The target is a hemerythrin-like domain-containing protein from Pseudomonadota: MMNLTTHLSAVHRHCDDSFAALEQAVRQQDWAGADALCASFCEEMAQHFADEENRLFQALEAATGMRGGPTAVMRFEHEQMRELMEDLNRDLLQRDARGVAATCDTLLVLMQQHNMKEENILYPMCDSRIPDAATLLQELRHVTP

The starting design is a 63-residue minibinder: MKRKKIKILFDSEEELEELKKFPNLDPKSITVEPPGKDSKKVVDFIRKTFKEFLKEFLKELKK

Computed backbone of the complex, before any changes:
């Protein structure tokens, strides 16, 4: 049975794959490929963050009454990753291969830690505590192909 | 392409005891491989945010 945890973890795997393709393009100094892959990766991440912030986190916050709880930490980490994605775009515009690699290394660590907390702790809480998680799942699937 | 687990080093027994409440997390295998740039800053950020996340999550479980 598909649930919020399964669906959103699969979105993470897709973002991971897009990021790995970008890393490979940069290692090969395929700059046109890296530009296209970075644009796709950032768009996918932005949509995923928006889905979480505007739908998933809001639903959990409403269901539990939490304010400044674990979802606040996740929102803060989203902002940090947004800043790194801006740095990544800047480094790519400059064709700064070492800068891109360093920014990617930092972003990878943050993504892995962020995703681990969501997949193992937060998403299961969402499936347990959100009263109509199946309806929310359908909304997220229509927005995230 | 495989993604390795990132290990987080925790520096107190109290933190380790709290992590045991999450059966799918192994505190010993949660570590951070430092990036080549600003590694101390990144590790400190991850440790701080992970600890805050767990503290807030445990507060919600106790409600």

The site is mostly helical. The binder's second helix lies along a largely nonpolar strip that includes target P70, V73, F76, V109, L110, I121 and M125, with polar E77, Q80 and Q113 among them, and binder loops add contacts nearby. All structures and binding effects here are computed, not measured.

## Mutant 1: positions 6, 57

With I6->P and F57->A, the binder is predicted to bind more strongly than the starting design. Loop position 6 lets go of target V109, and A57 only grazes target P70, I121 and M125, where the phenylalanine packed. Binder E60 gains a backbone hydrogen bond to target R129, so less bulk may let the helix end settle. Both mutations enter the baseline, the best design so far.

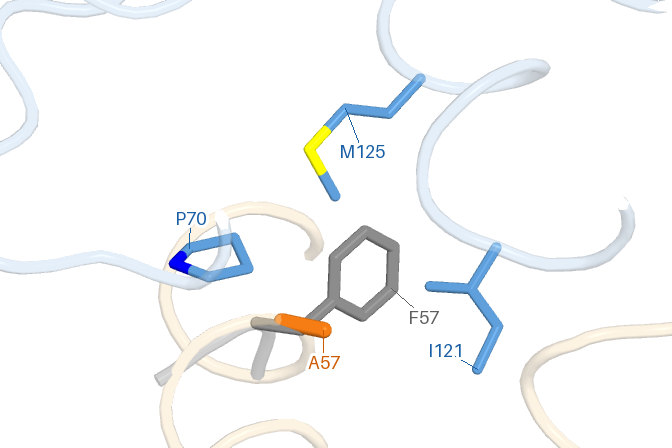
F57->A beside target P70, I121 and M125, with the old side chain gray, the new one orange and target residues blue. Dashes in these pictures mark polar contacts in a single prediction; the discussion ignores those that don't recur across predictions.

## Mutant 2: positions 46, 57, 63

The I46->N, A57->I, K63->S variant is one to drop, with weaker predicted binding. Polar N46 keeps target Q113 but loses V109 and L110, a plausible hydrophobic cost. I57 restores packing on target P70, I121 and M125 without saving the mutant, and S63 gives up only faint contacts.

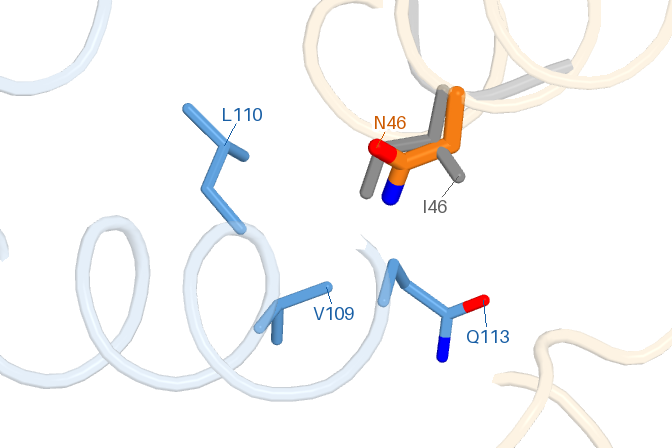
I46->N beside target V109, L110 and Q113.

## Mutant 3: positions 29, 30, 60

Expect S29->N, I30->V and E60->I to make binding neither stronger nor weaker. N29 reaches target M116, V30 stays off the target, and I60 adds packing on target T64 and R129 while keeping the backbone hydrogen bond. The extra contact brings no net benefit, so the baseline stands.

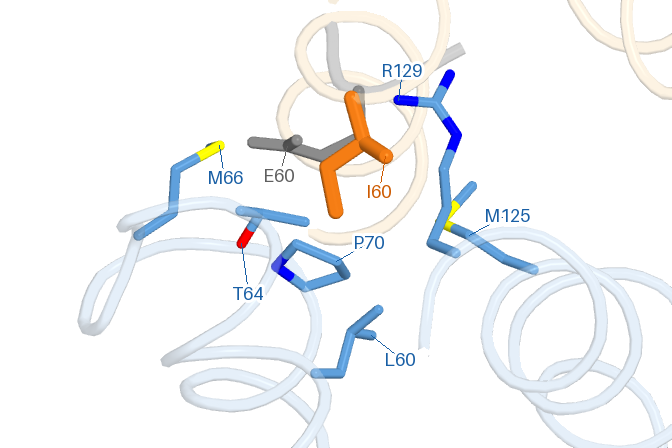
Binder E60->I among target T64, M66, P70, M125 and R129.

## Mutant 4: positions 4, 9, 52

K4->R, L9->Y and E52->K keep predicted affinity at baseline and are not adopted. R4 brushes target L108 and Q112, and Y9 finds no lasting contact. K52 rests on target V73 as the glutamate did, suggesting that this contact uses the side chain's carbon stem more than its charge.

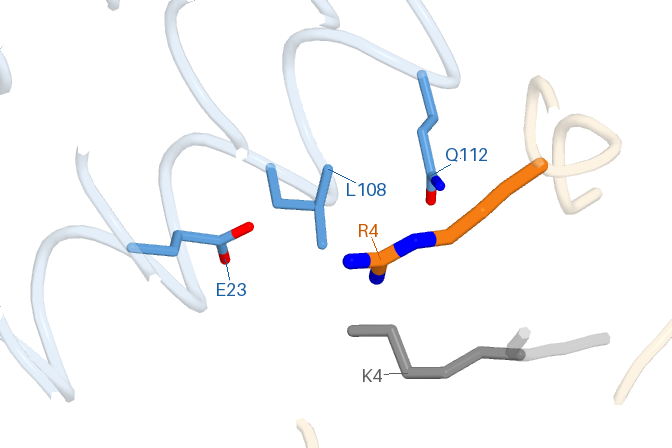
K4->R near target E23, L108 and Q112, with the old binder laid onto the new pose.

## Mutant 5: positions 46, 53

Next come I46->K and F53->N. This binder is predicted to bind far more weakly than the baseline and cannot be placed reliably. In the baseline, I46 covers target V109, L110 and Q113, while F53 sits among target P70, V73, M74, K117 and I121. Charged or polar replacements probably suit these greasy surfaces poorly, though the blame cannot be divided.

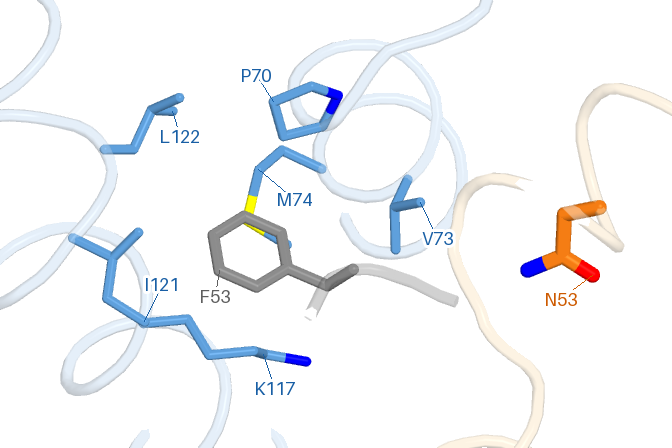
F53->N laid onto the earlier pose, among target P70, V73, M74, K117, I121 and L122.

## Mutant 6: positions 24, 25, 30

The N24->H, L25->V, I30->V variant shows no predicted gain or loss and is set aside. H24 picks up target P124, the shorter V25 loosens on target N120, and V30 remains out of contact. These loop changes may cancel or simply matter little.

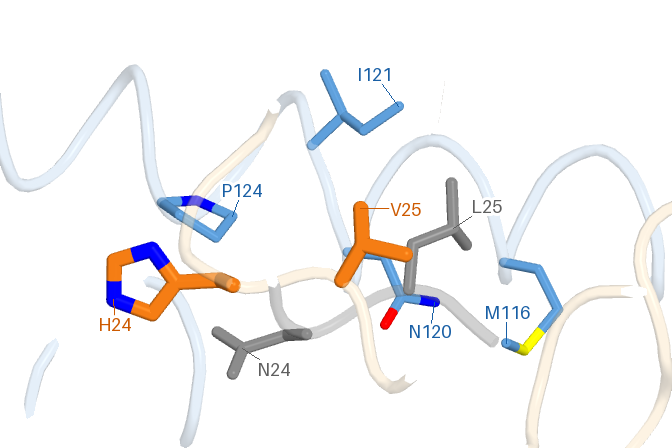
L25->V and N24->H near target M116, N120, I121 and P124.

## Mutant 7: positions 22, 49, 53

There is reason to expect that F22->D, T49->R and F53->N make binding far weaker. No trustworthy pose emerges. The mutations remove aromatic rings from target I121 and put a long arginine where threonine hydrogen-bonded to target E77. F53->N, shared with mutant 5, is the leading suspect.

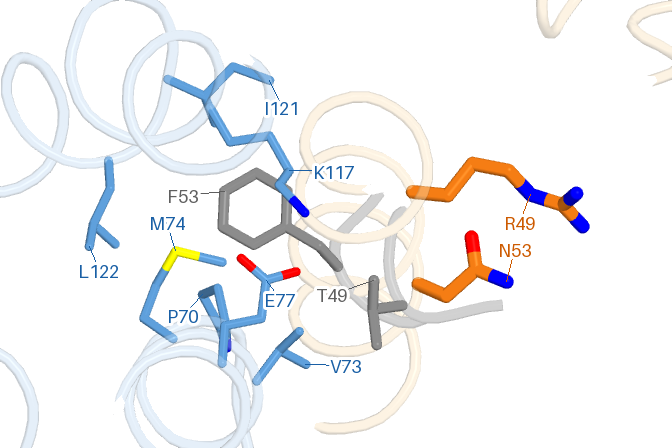
F53->N and T49->R laid onto the earlier pose, near target P70, V73, M74, E77 and I121.

## Mutant 8: positions 24, 60

N24->H with E60->I leaves modelled affinity at baseline, and neither is kept. H24 again meets target P124 and I60 spreads onto target T64 and R129, while binder I46 loses target V109. As in mutants 3 and 6, more packing at this edge seems to buy little.

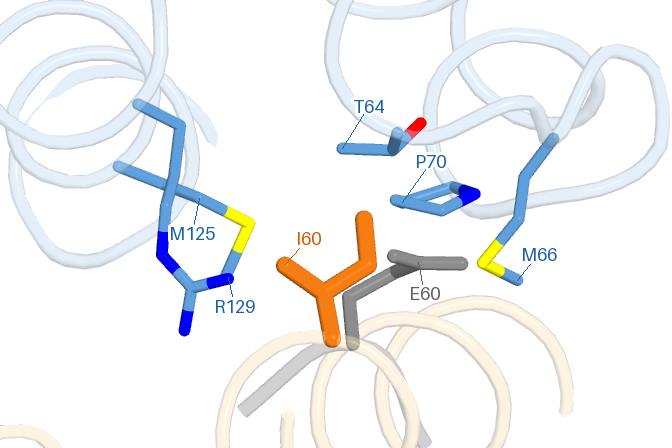
E60->I beside target T64, M66, P70, M125 and R129.

## Mutant 9: positions 22, 30, 57

With F22->Y, I30->Y and A57->G, predicted binding is far weaker than the baseline's. Contacts hardly explain it: Y22 still lies on target I121, Y30 has no stable partner, and G57 loses only a light touch on I121. Glycine may destabilize the helix that alanine supports.

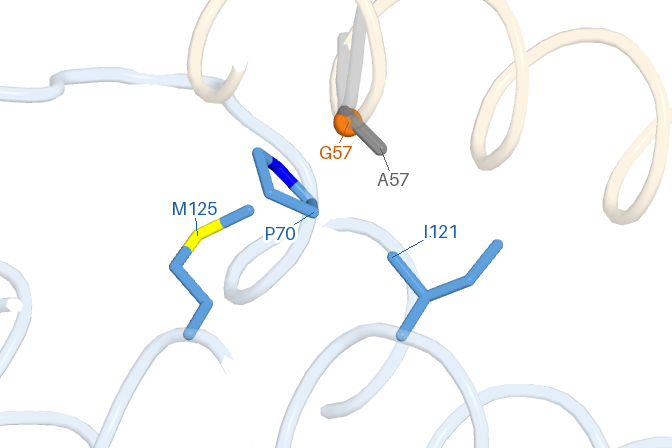
A57->G beside target P70, I121 and M125.

## Mutant 10: positions 22, 33, 52

The F22->E, E33->D, E52->D variant is dropped for weaker computed binding. E22 abandons target I121, a poor partner for a carboxylate, and the shorter D52 scarcely reaches target V73. Position 33 is off the interface either way, so lost nonpolar contact is the likely cost.

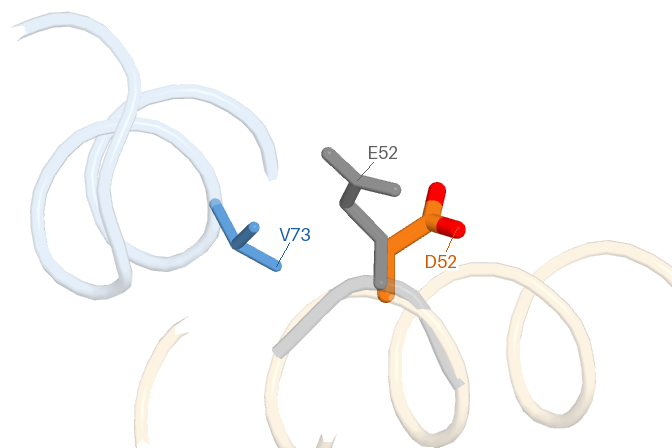
E52->D beside target V73.

## Mutant 11: positions 8, 38, 63

I8->L, D38->V and K63->Q are expected to strengthen binding, and all join the baseline. In the loop, V38 and neighboring K37 now pack against target D105, while binder F50 adds target Q113. L8 makes no lasting contact and Q63 only skims target T64 and R129. Removing a negative charge near D105 is a plausible explanation, though it is not isolated.

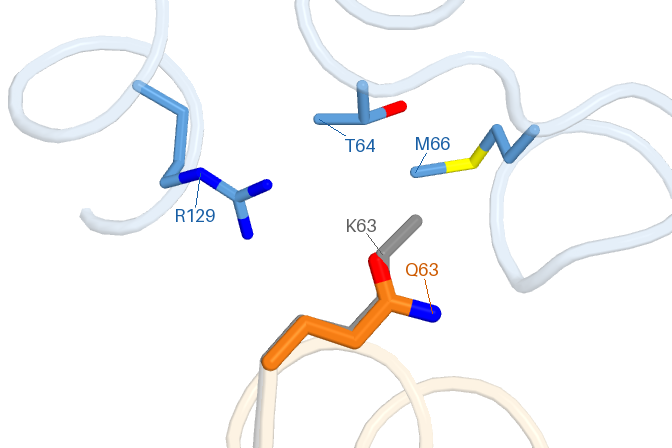
K63->Q near target T64, M66 and R129.

## Mutant 12: positions 29, 30, 56

Against the new baseline, S29->V, I30->S and E56->H lower predicted affinity sharply. Loop positions 29 and 30 leave target M116, binder T31 loses its backbone hydrogen bond to target Q113, and binder F45 comes off target L110. H56 gains a hydrogen bond to the backbone of target G68, apparently too little to compensate.

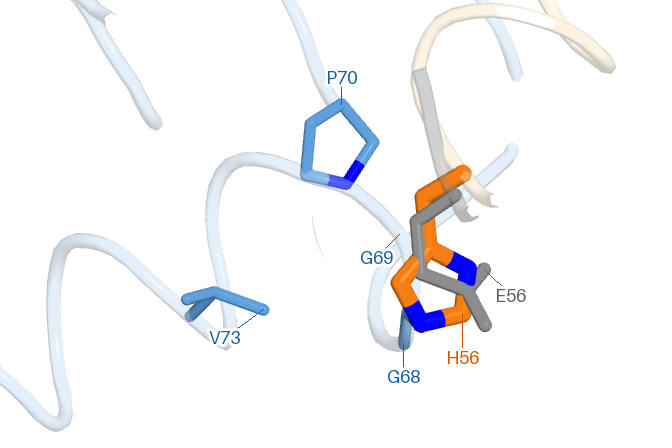
E56->H beside target G68, G69, P70 and V73.

## Mutant 13: positions 30, 45, 56

Now take I30->N, F45->Y and E56->M. This binder is modelled as far weaker than the baseline. Y45 loses target Q80 and L110 and only grazes F76, while binder T49 loses its hydrogen bond to target E77, so the added hydroxyl may disturb this stretch of helix. N30 also leaves target M116, although M56 adds target V73.

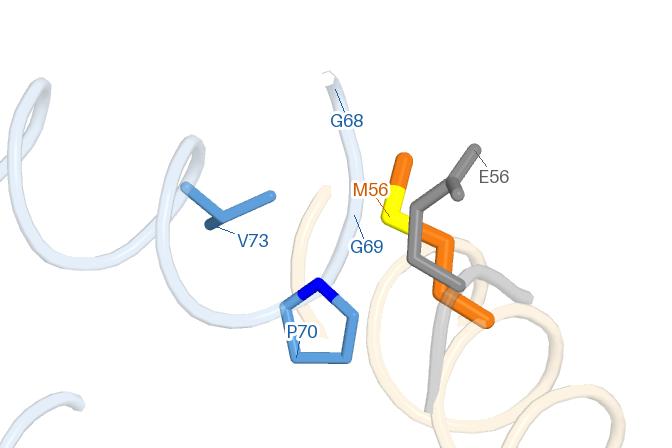
E56->M beside target G68, G69, P70 and V73.

## Mutant 14: positions 50, 57, 61

The F50->L, A57->Q, L61->F variant is dropped, with far weaker predicted binding and no dependable pose. In the baseline, F50 lies over target Q113, M116 and K117, A57 on target P70, and L61 on target M125. Shrinking the middle of the helix face while enlarging its end may spoil the fit.

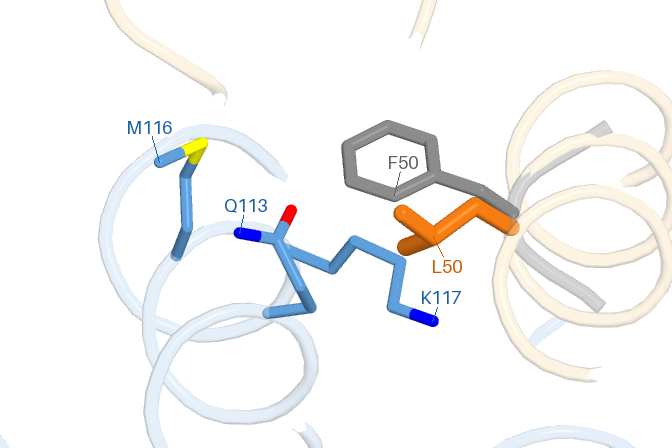
F50->L laid onto the earlier pose, beside target Q113, M116 and K117.

## Mutant 15: positions 4, 50

Expect K4->R with F50->L to weaken binding. Position 4 has no stable contact before or after, whereas L50 keeps target K117 but loses Q113 and M116. Leucine probably cannot span the surface that the flat ring covers.

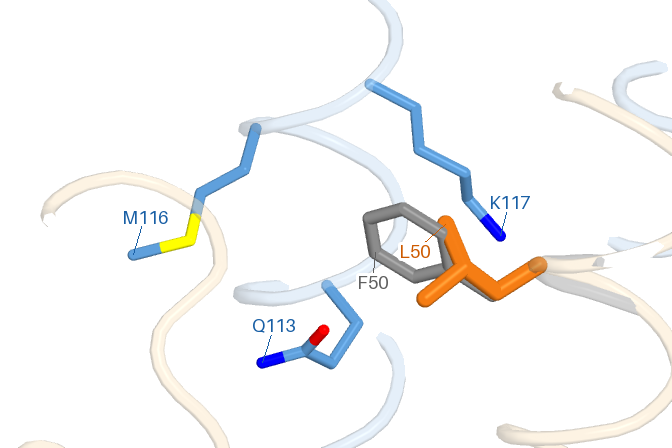
F50->L beside target Q113, M116 and K117.

## Mutant 16: positions 4, 9, 49

K4->R, L9->Y and T49->N raise predicted affinity greatly and enter the baseline. N49 keeps target F76 and the hydrogen bond to E77, and now packs against E77 too. Y9 makes a backbone hydrogen bond to target Q113 as binder T31 loses its own. R4 stays free, but binder R3 gains a salt bridge with target E23.

The first two mutations brought no gain in mutant 4, which points toward N49, but that mutant had a different baseline and also carried E52->K.

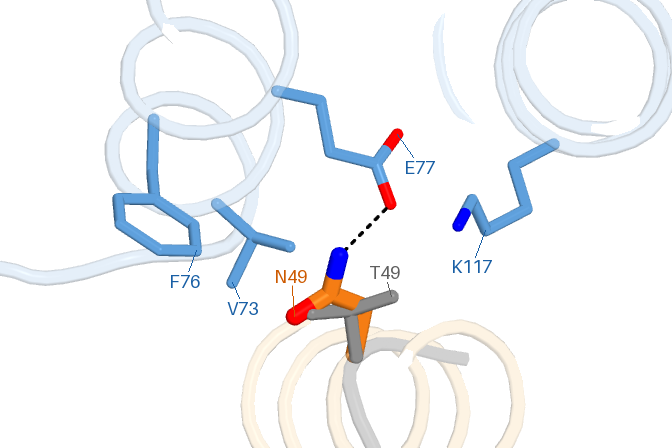
T49->N among target V73, F76, E77 and K117.

## Mutant 17: positions 8, 56, 57

With L8->Y, E56->Y and A57->V, the binder is predicted to bind far more weakly than the new baseline. Y8 trades target K117 for Q113, Y56 stays on target G69 and P70, and V57 presses on target P70, I121 and M125. Binder R3 loses its salt bridge and N49 loses target F76, so added bulk may shift the whole binder.

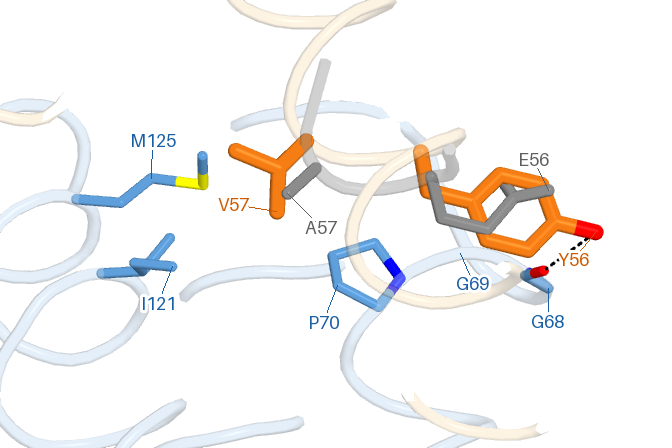
E56->Y and A57->V near target G68, G69, P70, I121 and M125.

## Mutant 18: positions 19, 25, 45

The L19->Q, L25->V, F45->S variant is dropped for far weaker computed binding. S45 hydrogen-bonds to target Q80 but gives up the ring's packing on target F76, Q80 and L110, probably the main cost. Q19, in the first helix, loses only a faint touch on target I121, and L25->V was tolerated in mutant 6.

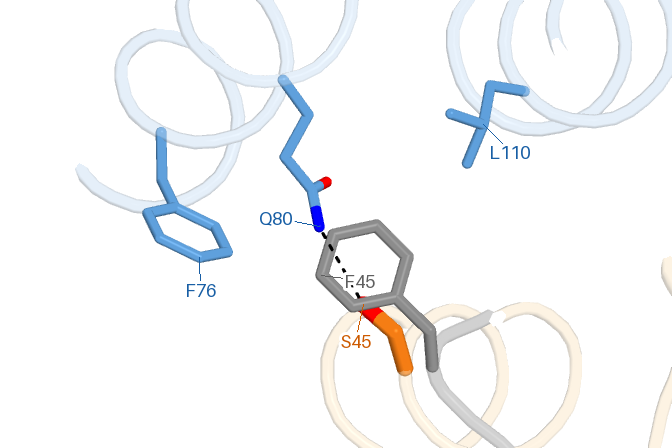
F45->S beside target F76, Q80 and L110.

## What this target wants

The best design is mutant 16, predicted to bind far better than the start. It carries K4->R, I6->P, I8->L, L9->Y, D38->V, T49->N, F57->A and K63->Q.

Its sequence: MKRRKPKLYFDSEEELEELKKFPNLDPKSITVEPPGKVSKKVVDFIRKNFKEFLKEALKELKQ

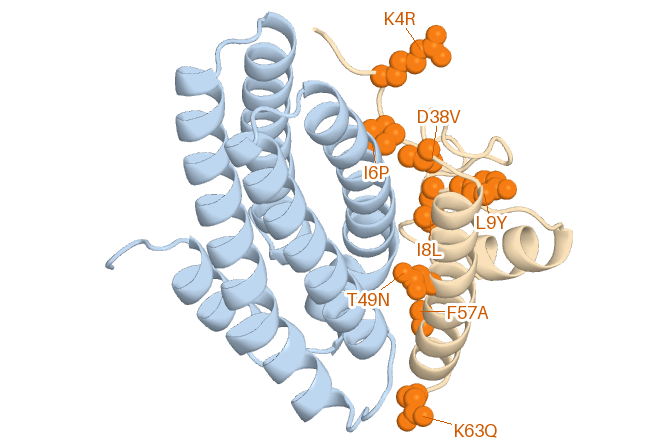
The final complex, with the target pale blue, the binder pale orange and side chains that differ from the start as orange spheres.

Since the mutations came in groups, preferences at single positions are inferences. The predictions favor a hydrophobic face on the binder's second helix: F45 on target F76 and L110, I46 on target L110 and Q113, and F53 among target P70, V73, M74 and I121, with phenylalanine also retained at 50. Within that face, they favor a small, neutral hydrogen-bonding residue at 49, best seen with asparagine facing target E77, and alanine at 57.

Around this core, they favor binder F22 against target I121, valine over aspartate at 38, and enough length at 52 to reach target V73. Extra packing at binder 24 or 60 brings no predicted gain. The changes to avoid are polar groups at binder 45, 46 or 53, acids at 22, leucine at 50, glycine or bulk at 57, and histidine, methionine or tyrosine in place of E56.